# Interface edits in a minibinder against a bacterial DUF4357 domain-containing protein

The starting design was an 87-residue minibinder modelled against the strands and adjoining loops of a bacterial DUF4357 domain-containing protein. Every structure and binding outcome described here came from computation rather than experiment.

Target sequence: MRNGQGIYANYKGRTYQAAVYSTGIIRLRGKKYLTPTAAAMSIVDSRTRNGWTFWMYKDGKGNLVPLKKLRK

Starting design: SNDYDNYPVTILVENPKPGTDLFPVLVYDQKRETNSTYTARYDKKTRILTIRGKGMRRTVDLSKYDIKSDDDLKDAIRDVVYKALAQ

Predicted starting complex, target first:
């Protein structure tokens, strides 16, 4: 995983962008989060979302894939 | 992520390459766990958007969208792609 890897999500008609660092820290809108779910919950105003499927990244082939793929 | 309960996809509209009017559109379908790439071309003079990709070709007049910025255009492209996929 590249340090500062861009991750993306759509919610209520908007696209949000965050960065994932080698430490596992996620930076979103000037704040830091320890987990993808915590970052997702700063956006979502209703039910809990699984950050590992909420956030997507671009893989080496340029495809958009869920963040959970980085765990393997 | 999932904006839509009925057709859960994530759509990312990227900036065009310098010197082109072609927007890459990246799609992930959460239910099928598949990805797709499309190309969008927007003609500012006619306000016609053309979407092309595997199994998809759409031509849409964007005059009904309130486009004041590049972000507005990307939002409009995303909406058109979503509707085409969800039909």
């Amino acid at each position: 995983m590249r340090n500062g890897q861009g991750i993306y999500a759509n919610y209520k008609g908007r696209t949000y962008q965050a960065a994932v660092y080698s430490t596992g820290i996620i930076r979103l809108r000037g704040k830091k989060y320890l987990t993808p779910t915590a970052a997702a919950m700063s956006i979502v105003d209703s039910r809990t979302r699984n950050g590992w499927t909420f956030w997507m990244y671009k893989d080496g082939k340029g495809n958009l894939v869920p963040l959970k793929k980085l765990r393997k | 992520s999932n904006d839509y309960d009925n057709y859960p996809v994530t759509i990312l509209v990227e900036n065009p390459k310098p010197g082109t009017d072609l927007f890459p559109v990246l799609v992930y379908d959460q239910k099928r766990e598949t990805n797709s790439t499309y190309t969008a071309r927007y003609d500012k003079k006619t306000r016609i958007l053309t979407i092309r990709g595997k199994g998809m070709r759409r031509t849409v007049d964007l005059s009904k969208y309130d486009i004041k910025s590049d972000d507005d255009l990307k939002d409009a492209i995303r909406d058109v792609v979503y509707k085409a996929l969800a039909q």

The binder's strands laid T10, L12, L26 and Y28 over a largely nonpolar surface formed by target Y8, M56, L64, P66 and the side chain of K58. Beside it, binder E14 formed a salt bridge with target K58, and binder N35 rested against target N63. At the binder's N terminus, S1 hydrogen-bonded to the target backbone at N10, T53 and F54, and D3 did so at K12. From the binder's helix, R78 reached the backbone of target G13.

Each step edited the parent, meaning the best design up to that point, and edits were carried forward only if the variant improved on it.

## Step 1. Y28F/R78N

The computed verdict on Y28F/R78N was reduced binding. Binder F28 still covered target M56, L64 and P66 without the tyrosine hydroxyl. The shorter N78 bonded to target T15 in place of G13, and binder D3 lost its hydrogen bond to target K12. The preserved ring contacts pointed toward R78N as the cause, but neither edit was tested alone.

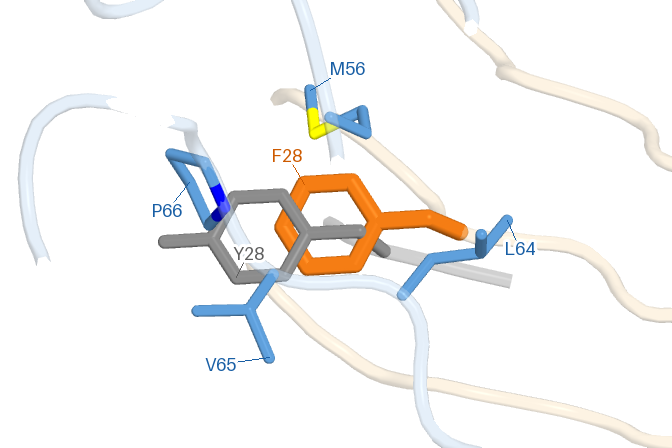
Y28F beside target M56, L64, V65 and P66, with the old side chain gray, the new one orange and target residues blue. These views use one predicted model apiece and draw its polar contacts as dashes; the description keeps to bonds found in a majority of the models.

## Step 2. L26Y

Per the model, L26Y probably lowered affinity for the target. On the binder's second strand, tyrosine kept leucine's contacts with target K58 and L64 and also reached G62. However, the binder shifted, and its D3 and R78 lost their hydrogen bonds to the target backbone. The ring may have been too bulky to fit without disturbing other parts of the interface.

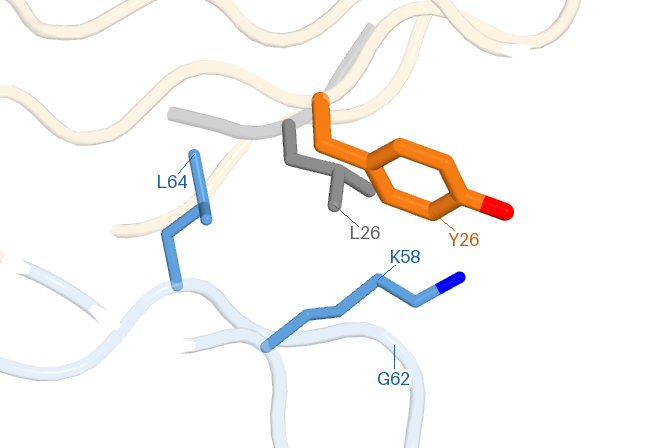
L26Y beside target K58, G62 and L64.

## Step 3. D3Q/E14P

Introduced into this binder, D3Q/E14P was a large predicted setback for binding. The variant could not be placed reliably on the target. In the parent, these loop residues held separate sites, D3 at target N10, Y11 and K12, and E14 at target K58. Proline removed the charge needed for that salt bridge and restricted the backbone, although either edit could have done the damage.

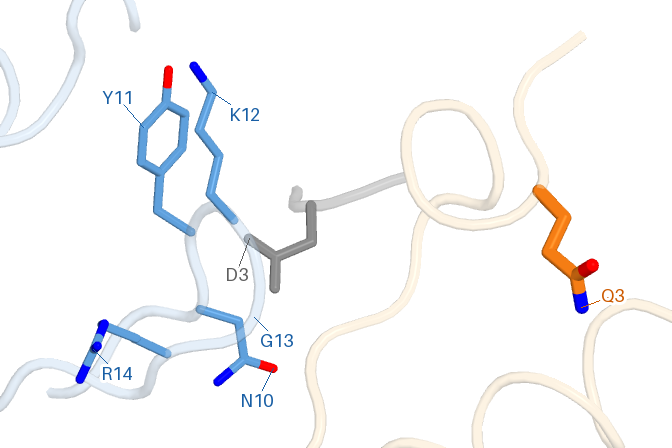
D3Q, laid onto the parent's pose, near target N10, Y11, K12, G13 and R14.

## Step 4. L26E

The L26E variant was predicted to lose affinity for the target. Glutamate still touched target L64 but formed no salt bridge with nearby K58. Indeed, binder positions 26 and 12 both lost contact with that lysine. This suggested that position 26 served the hydrocarbon stem of the lysine more than its charged tip.

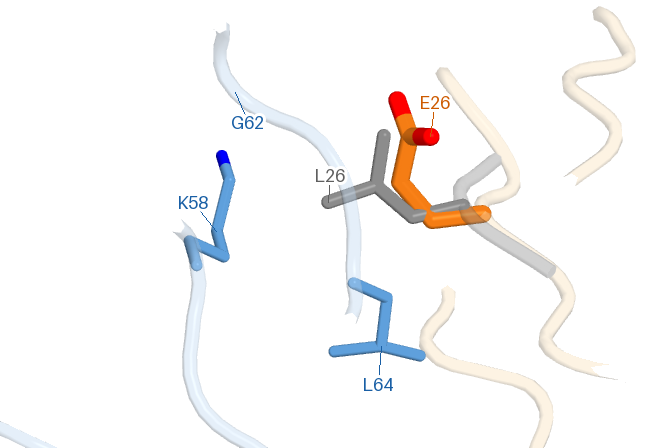
L26E beside target K58, G62 and L64.

## Step 5. T10I/L12D

What T10I/L12D produced in the model was much weaker binding, with no dependable bound arrangement. On the parent's first strand, T10 had lain against target M56 and L64, and L12 against target Y8, K58 and L64. Burying an aspartate there would probably carry a high desolvation cost, though the larger isoleucine may also have contributed.

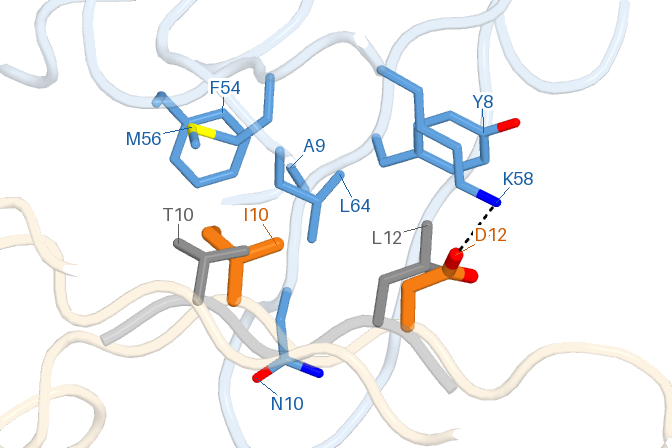
T10I/L12D among target Y8, N10, F54, M56, K58 and L64.

## Step 6. Y28R/N35L

With Y28R/N35L, the binder was expected to bind the target far less readily. Its position in the complex became uncertain. Arginine put a flexible, charged chain where a ring had covered target M56, L64 and P66, while leucine replaced the polar amide next to target N63. Both were plausible mismatches, and their effects could not be separated.

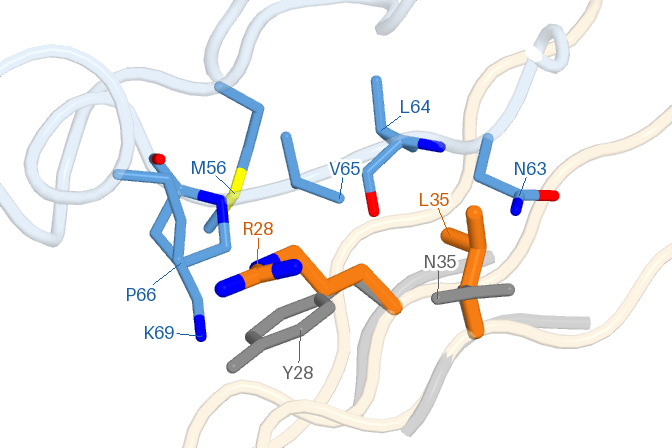
Y28R/N35L, laid onto the parent's pose, near target M56, N63, L64, P66 and K69.

## Step 7. Y28P

The modelled verdict on Y28P was greatly reduced binding. No trustworthy complex emerged. Proline offered little to replace the broad contact between tyrosine and target M56, L64 and P66. Lacking a backbone amide hydrogen, it may also have distorted the binder's second strand.

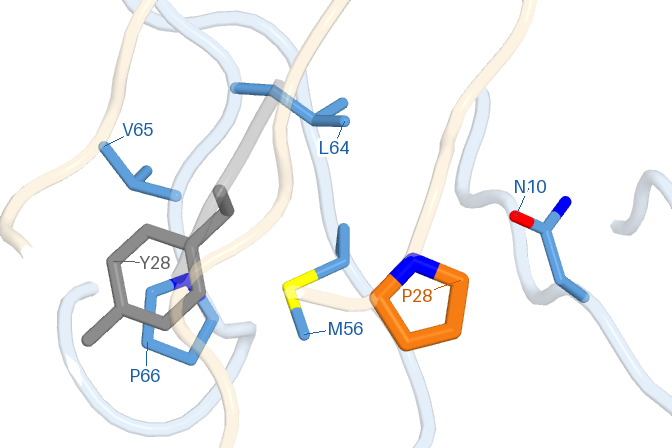
Y28P, laid onto the parent's pose, near target N10, M56, L64, V65 and P66.

## Step 8. Y28E

According to the model, Y28E probably lowered affinity sharply, and the binder again found no well-defined position. Glutamate is easier to accommodate in a strand than proline, so backbone strain was unlikely to explain all the losses at this site. Their common feature was removal of the aromatic ring from target M56, L64 and P66, contacts that phenylalanine had preserved.

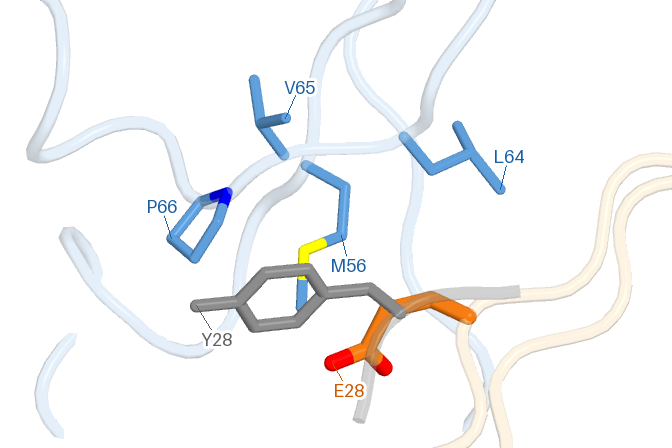
Y28E beside target M56, L64, V65 and P66.

## Step 9. L26A/R78K

Introduced into the parent, L26A/R78K was a major setback for computed binding. The binding mode was left unresolved. Alanine was probably too short to span target K58 and L64 as leucine had, and lysine may not have reproduced arginine's hydrogen bond to the backbone of target G13. The loss could not be assigned to either edit.

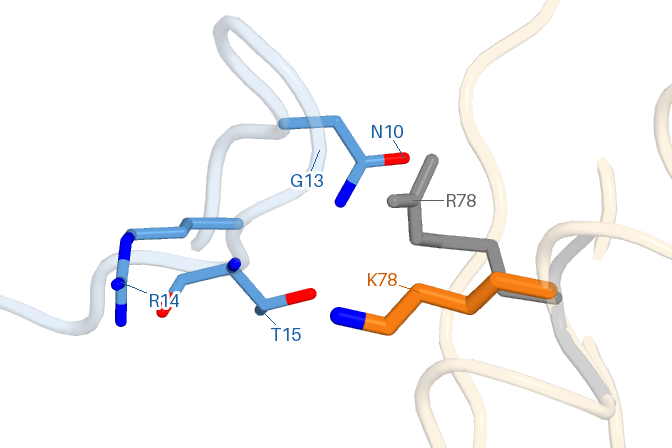
R78K, laid onto the parent's pose, near target N10, G13, R14 and T15.

## Step 10. N2Y/L26F

The N2Y/L26F variant was expected to lose affinity. Its placement was too uncertain for new contacts to be read. In the parent, loop residue N2 had only grazed target N10 and R49, whereas L26 sat against target K58 and L64. A poorly fitting ring at position 26 would agree with L26Y, but an effect of N2Y could not be excluded.

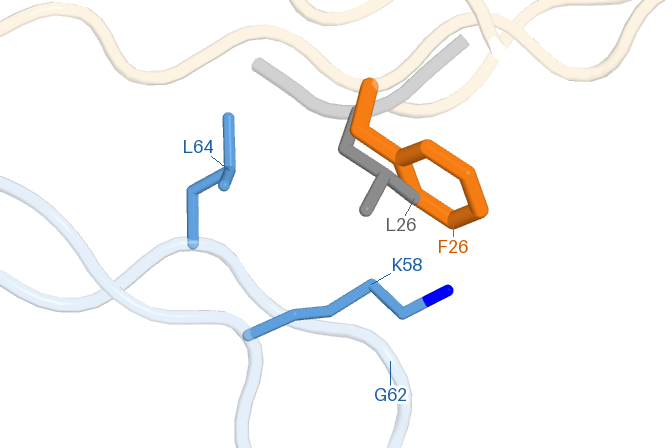
L26F beside target K58, G62 and L64.

## Step 11. D3N/L12V

What D3N/L12V produced was weaker predicted binding. Binder N3 kept none of aspartate's contacts consistently, and the shorter V12 retained target Y8 and L64 but not K58. The binder also moved: its T10 left target M56 and L64 for Y8 and A9, and the backbone hydrogen bond to target N10 passed from binder I11 to V9. Together, the two conservative edits apparently let the first strand slip.

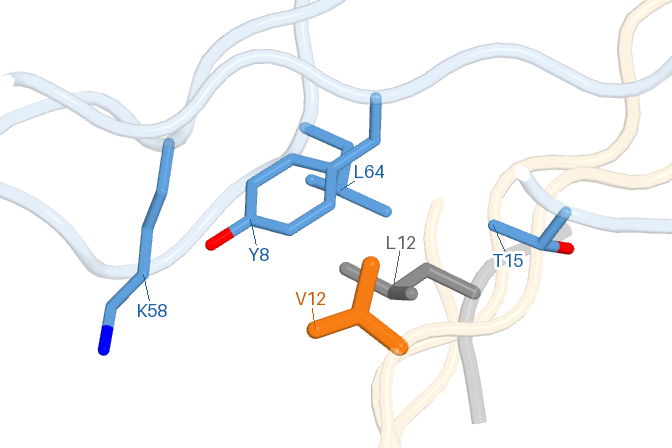
L12V beside target Y8, T15, K58 and L64.

## Step 12. L12Y

Carrying L12Y, the binder was predicted to engage the target less readily. Tyrosine maintained contact with target Y8 and L64 but exchanged K58 for T15. Its long ring may have fitted this space less well than leucine, although the contacts alone did not establish why.

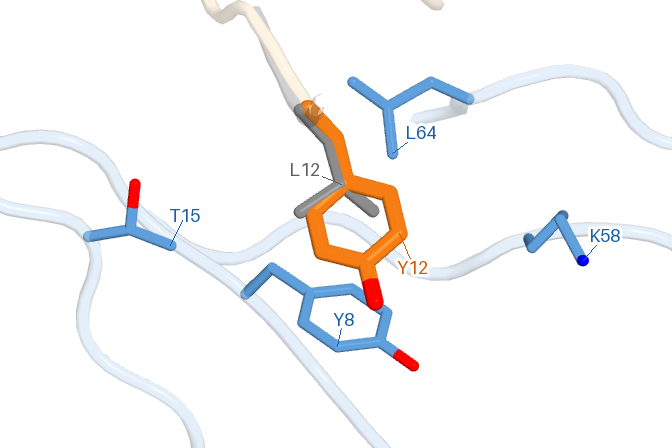
L12Y beside target Y8, T15, K58 and L64.

## Step 13. S1A/N35Q

The predicted verdict on S1A/N35Q was reduced binding, and no convincing bound geometry was found. Alanine removed the hydroxyl through which binder S1 probably bonded to the backbone of target N10 and F54. Glutamine lengthened the third-strand side chain that had rested on target N63. Either change could have loosened an edge of the interface.

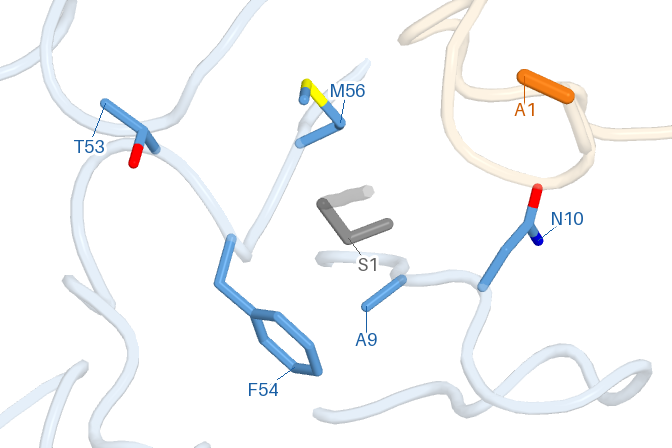
S1A, laid onto the parent's pose, near target A9, N10, T53, F54 and M56.

## Step 14. N2Y/Q30W

Per the model, N2Y/Q30W probably boosted affinity for the target. Binder loop residue Q30 had only brushed target T53, whereas W30 lay against T53, M56 and P66, extending the nonpolar coverage provided by binder Y28. Binder D75 also gained a salt bridge to target R14. Because binder Y2 scarcely reached target N10, tryptophan was the likelier contributor, though it was not tested alone. Both edits were carried forward.

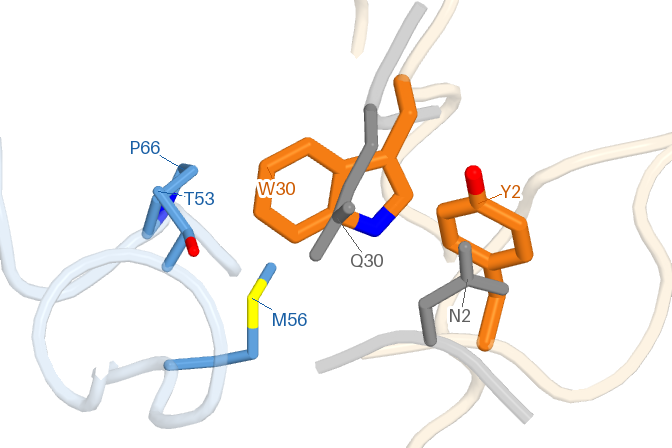
N2Y/Q30W with target T53, M56 and P66.

## Step 15. D3N/E14A

Introduced into the new parent, D3N/E14A was a severe setback for modelled binding. The variant had no reliable docking position. Binder D3 had bonded to the backbone of target K12 and G13, and binder E14 had paired with target K58. As in step 3, losing both carboxylates was very costly, suggesting that at least one remained important even with W30 present.

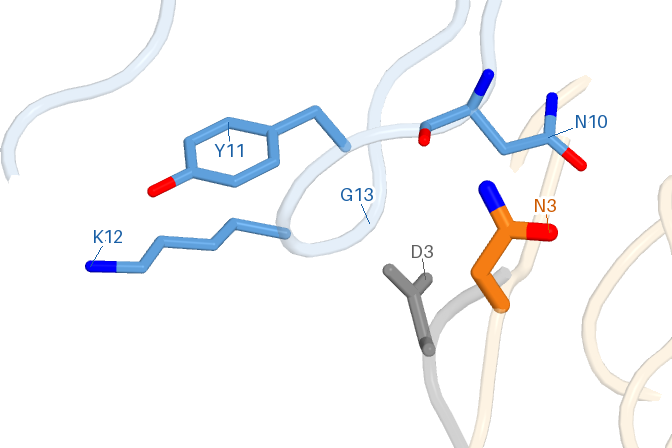
D3N, laid onto the parent's pose, near target N10, Y11, K12 and G13.

## Step 16. T10S/L12H

The T10S/L12H variant was predicted to gain affinity and became the parent. Binder S10 kept target M56 but released L64, while binder H12 kept target Y8 and L64 but released K58. Elsewhere, binder E33 gained a salt bridge to target K69, and binder D75 a hydrogen bond to target T15. The local contacts did not explain the gain, but a small residue paired with a compact ring may have let the wider interface settle.

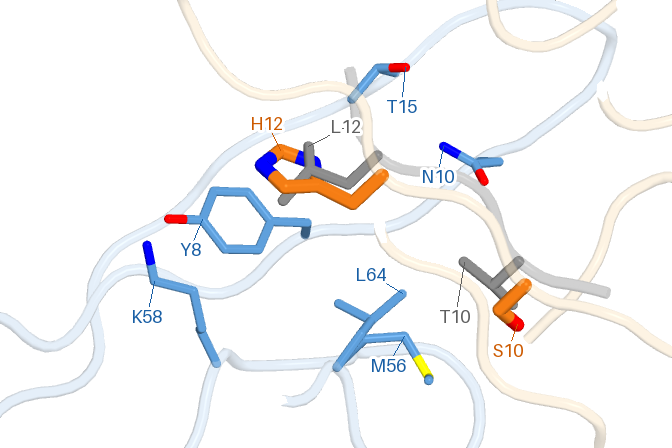
T10S/L12H among target Y8, N10, T15, M56, K58 and L64.

## Step 17. I11V

What I11V produced in the model was tighter binding, and the edit was retained. On the first strand, isoleucine had made only glancing contact with target N10 and L64, and valine merely skimmed L64. New hydrogen bonds joined binder D75 to the backbone of target T15 and binder R78 to target N10, while binder D3 lost contacts with target N10, Y11 and G13. The benefit was probably indirect, perhaps through a changed seating of the binder's helix.

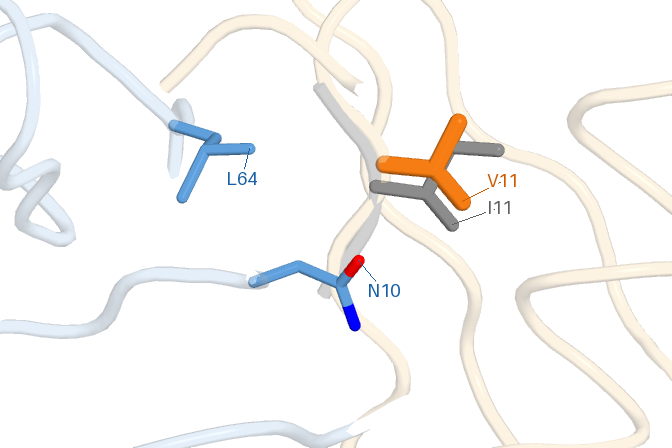
I11V beside target N10 and L64.

## Step 18. S10K

With S10K, the binder was expected to bind much less readily, so the parent was kept. Lysine still touched target M56, but the binder shifted. Its S1 no longer nestled against target F54, and a new salt bridge from binder D3 to target R49 did not compensate. A long, charged side chain probably could not fit where threonine and serine had.

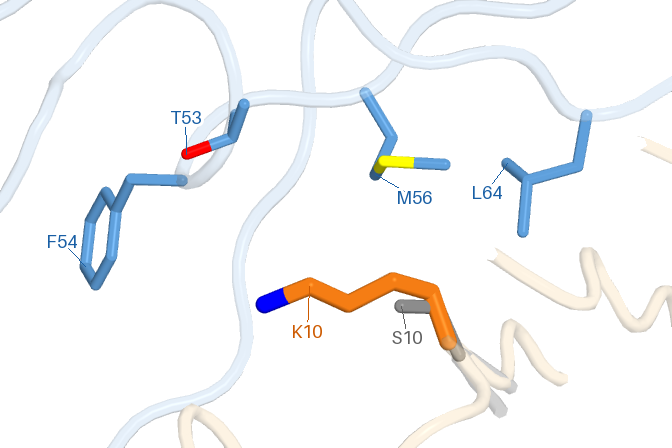
S10K beside target T53, F54, M56 and L64.

## The resulting design

The best design combined N2Y/T10S/I11V/L12H/Q30W, from steps 14, 16 and 17. It was predicted to bind far better than the starting design, and its interface was modelled with confidence.

Final sequence: SYDYDNYPVSVHVENPKPGTDLFPVLVYDWKRETNSTYTARYDKKTRILTIRGKGMRRTVDLSKYDIKSDDDLKDAIRDVVYKALAQ

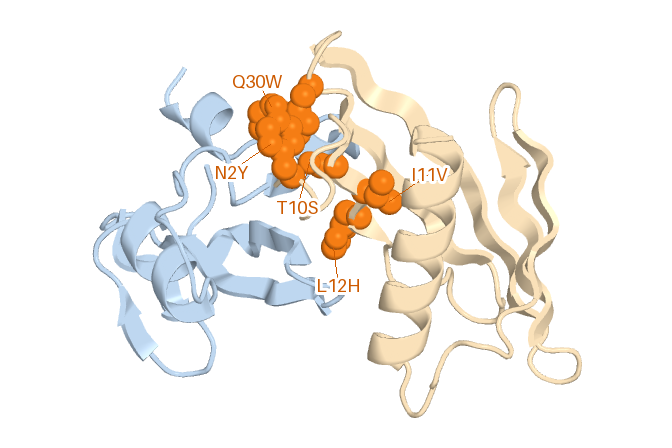
The whole final complex, with the target pale blue, the binder pale orange and side chains that differ from the start as orange spheres.

## What the target wants from a binder

The predictions favored nonpolar coverage of target M56, L64 and P66, supplied by leucine at binder position 26, tyrosine at 28 and tryptophan at 30. On the binder's first strand, they preferred a small serine at 10 together with histidine at 12, facing target M56 and Y8 respectively, with valine between them.

Around this center, the favored design was polar. Binder S1 bonded to the target backbone, binder N35 to the backbone of target L64, and binder R78 to target N10. Acidic binder residues met basic target residues: E14 with K58, E33 with K69, and D72 and D75 with R14. Keeping binder D3 also appeared prudent, although it was only edited alongside other residues and its contacts later diminished.

The predictions disfavored charge or proline at binder position 28, an aromatic ring or glutamate at 26, lysine at 10, tyrosine at 12, and joint loss of the acids at 3 and 14. Every variant seen to shift the binder on the target also lost predicted affinity, even when it made new contacts.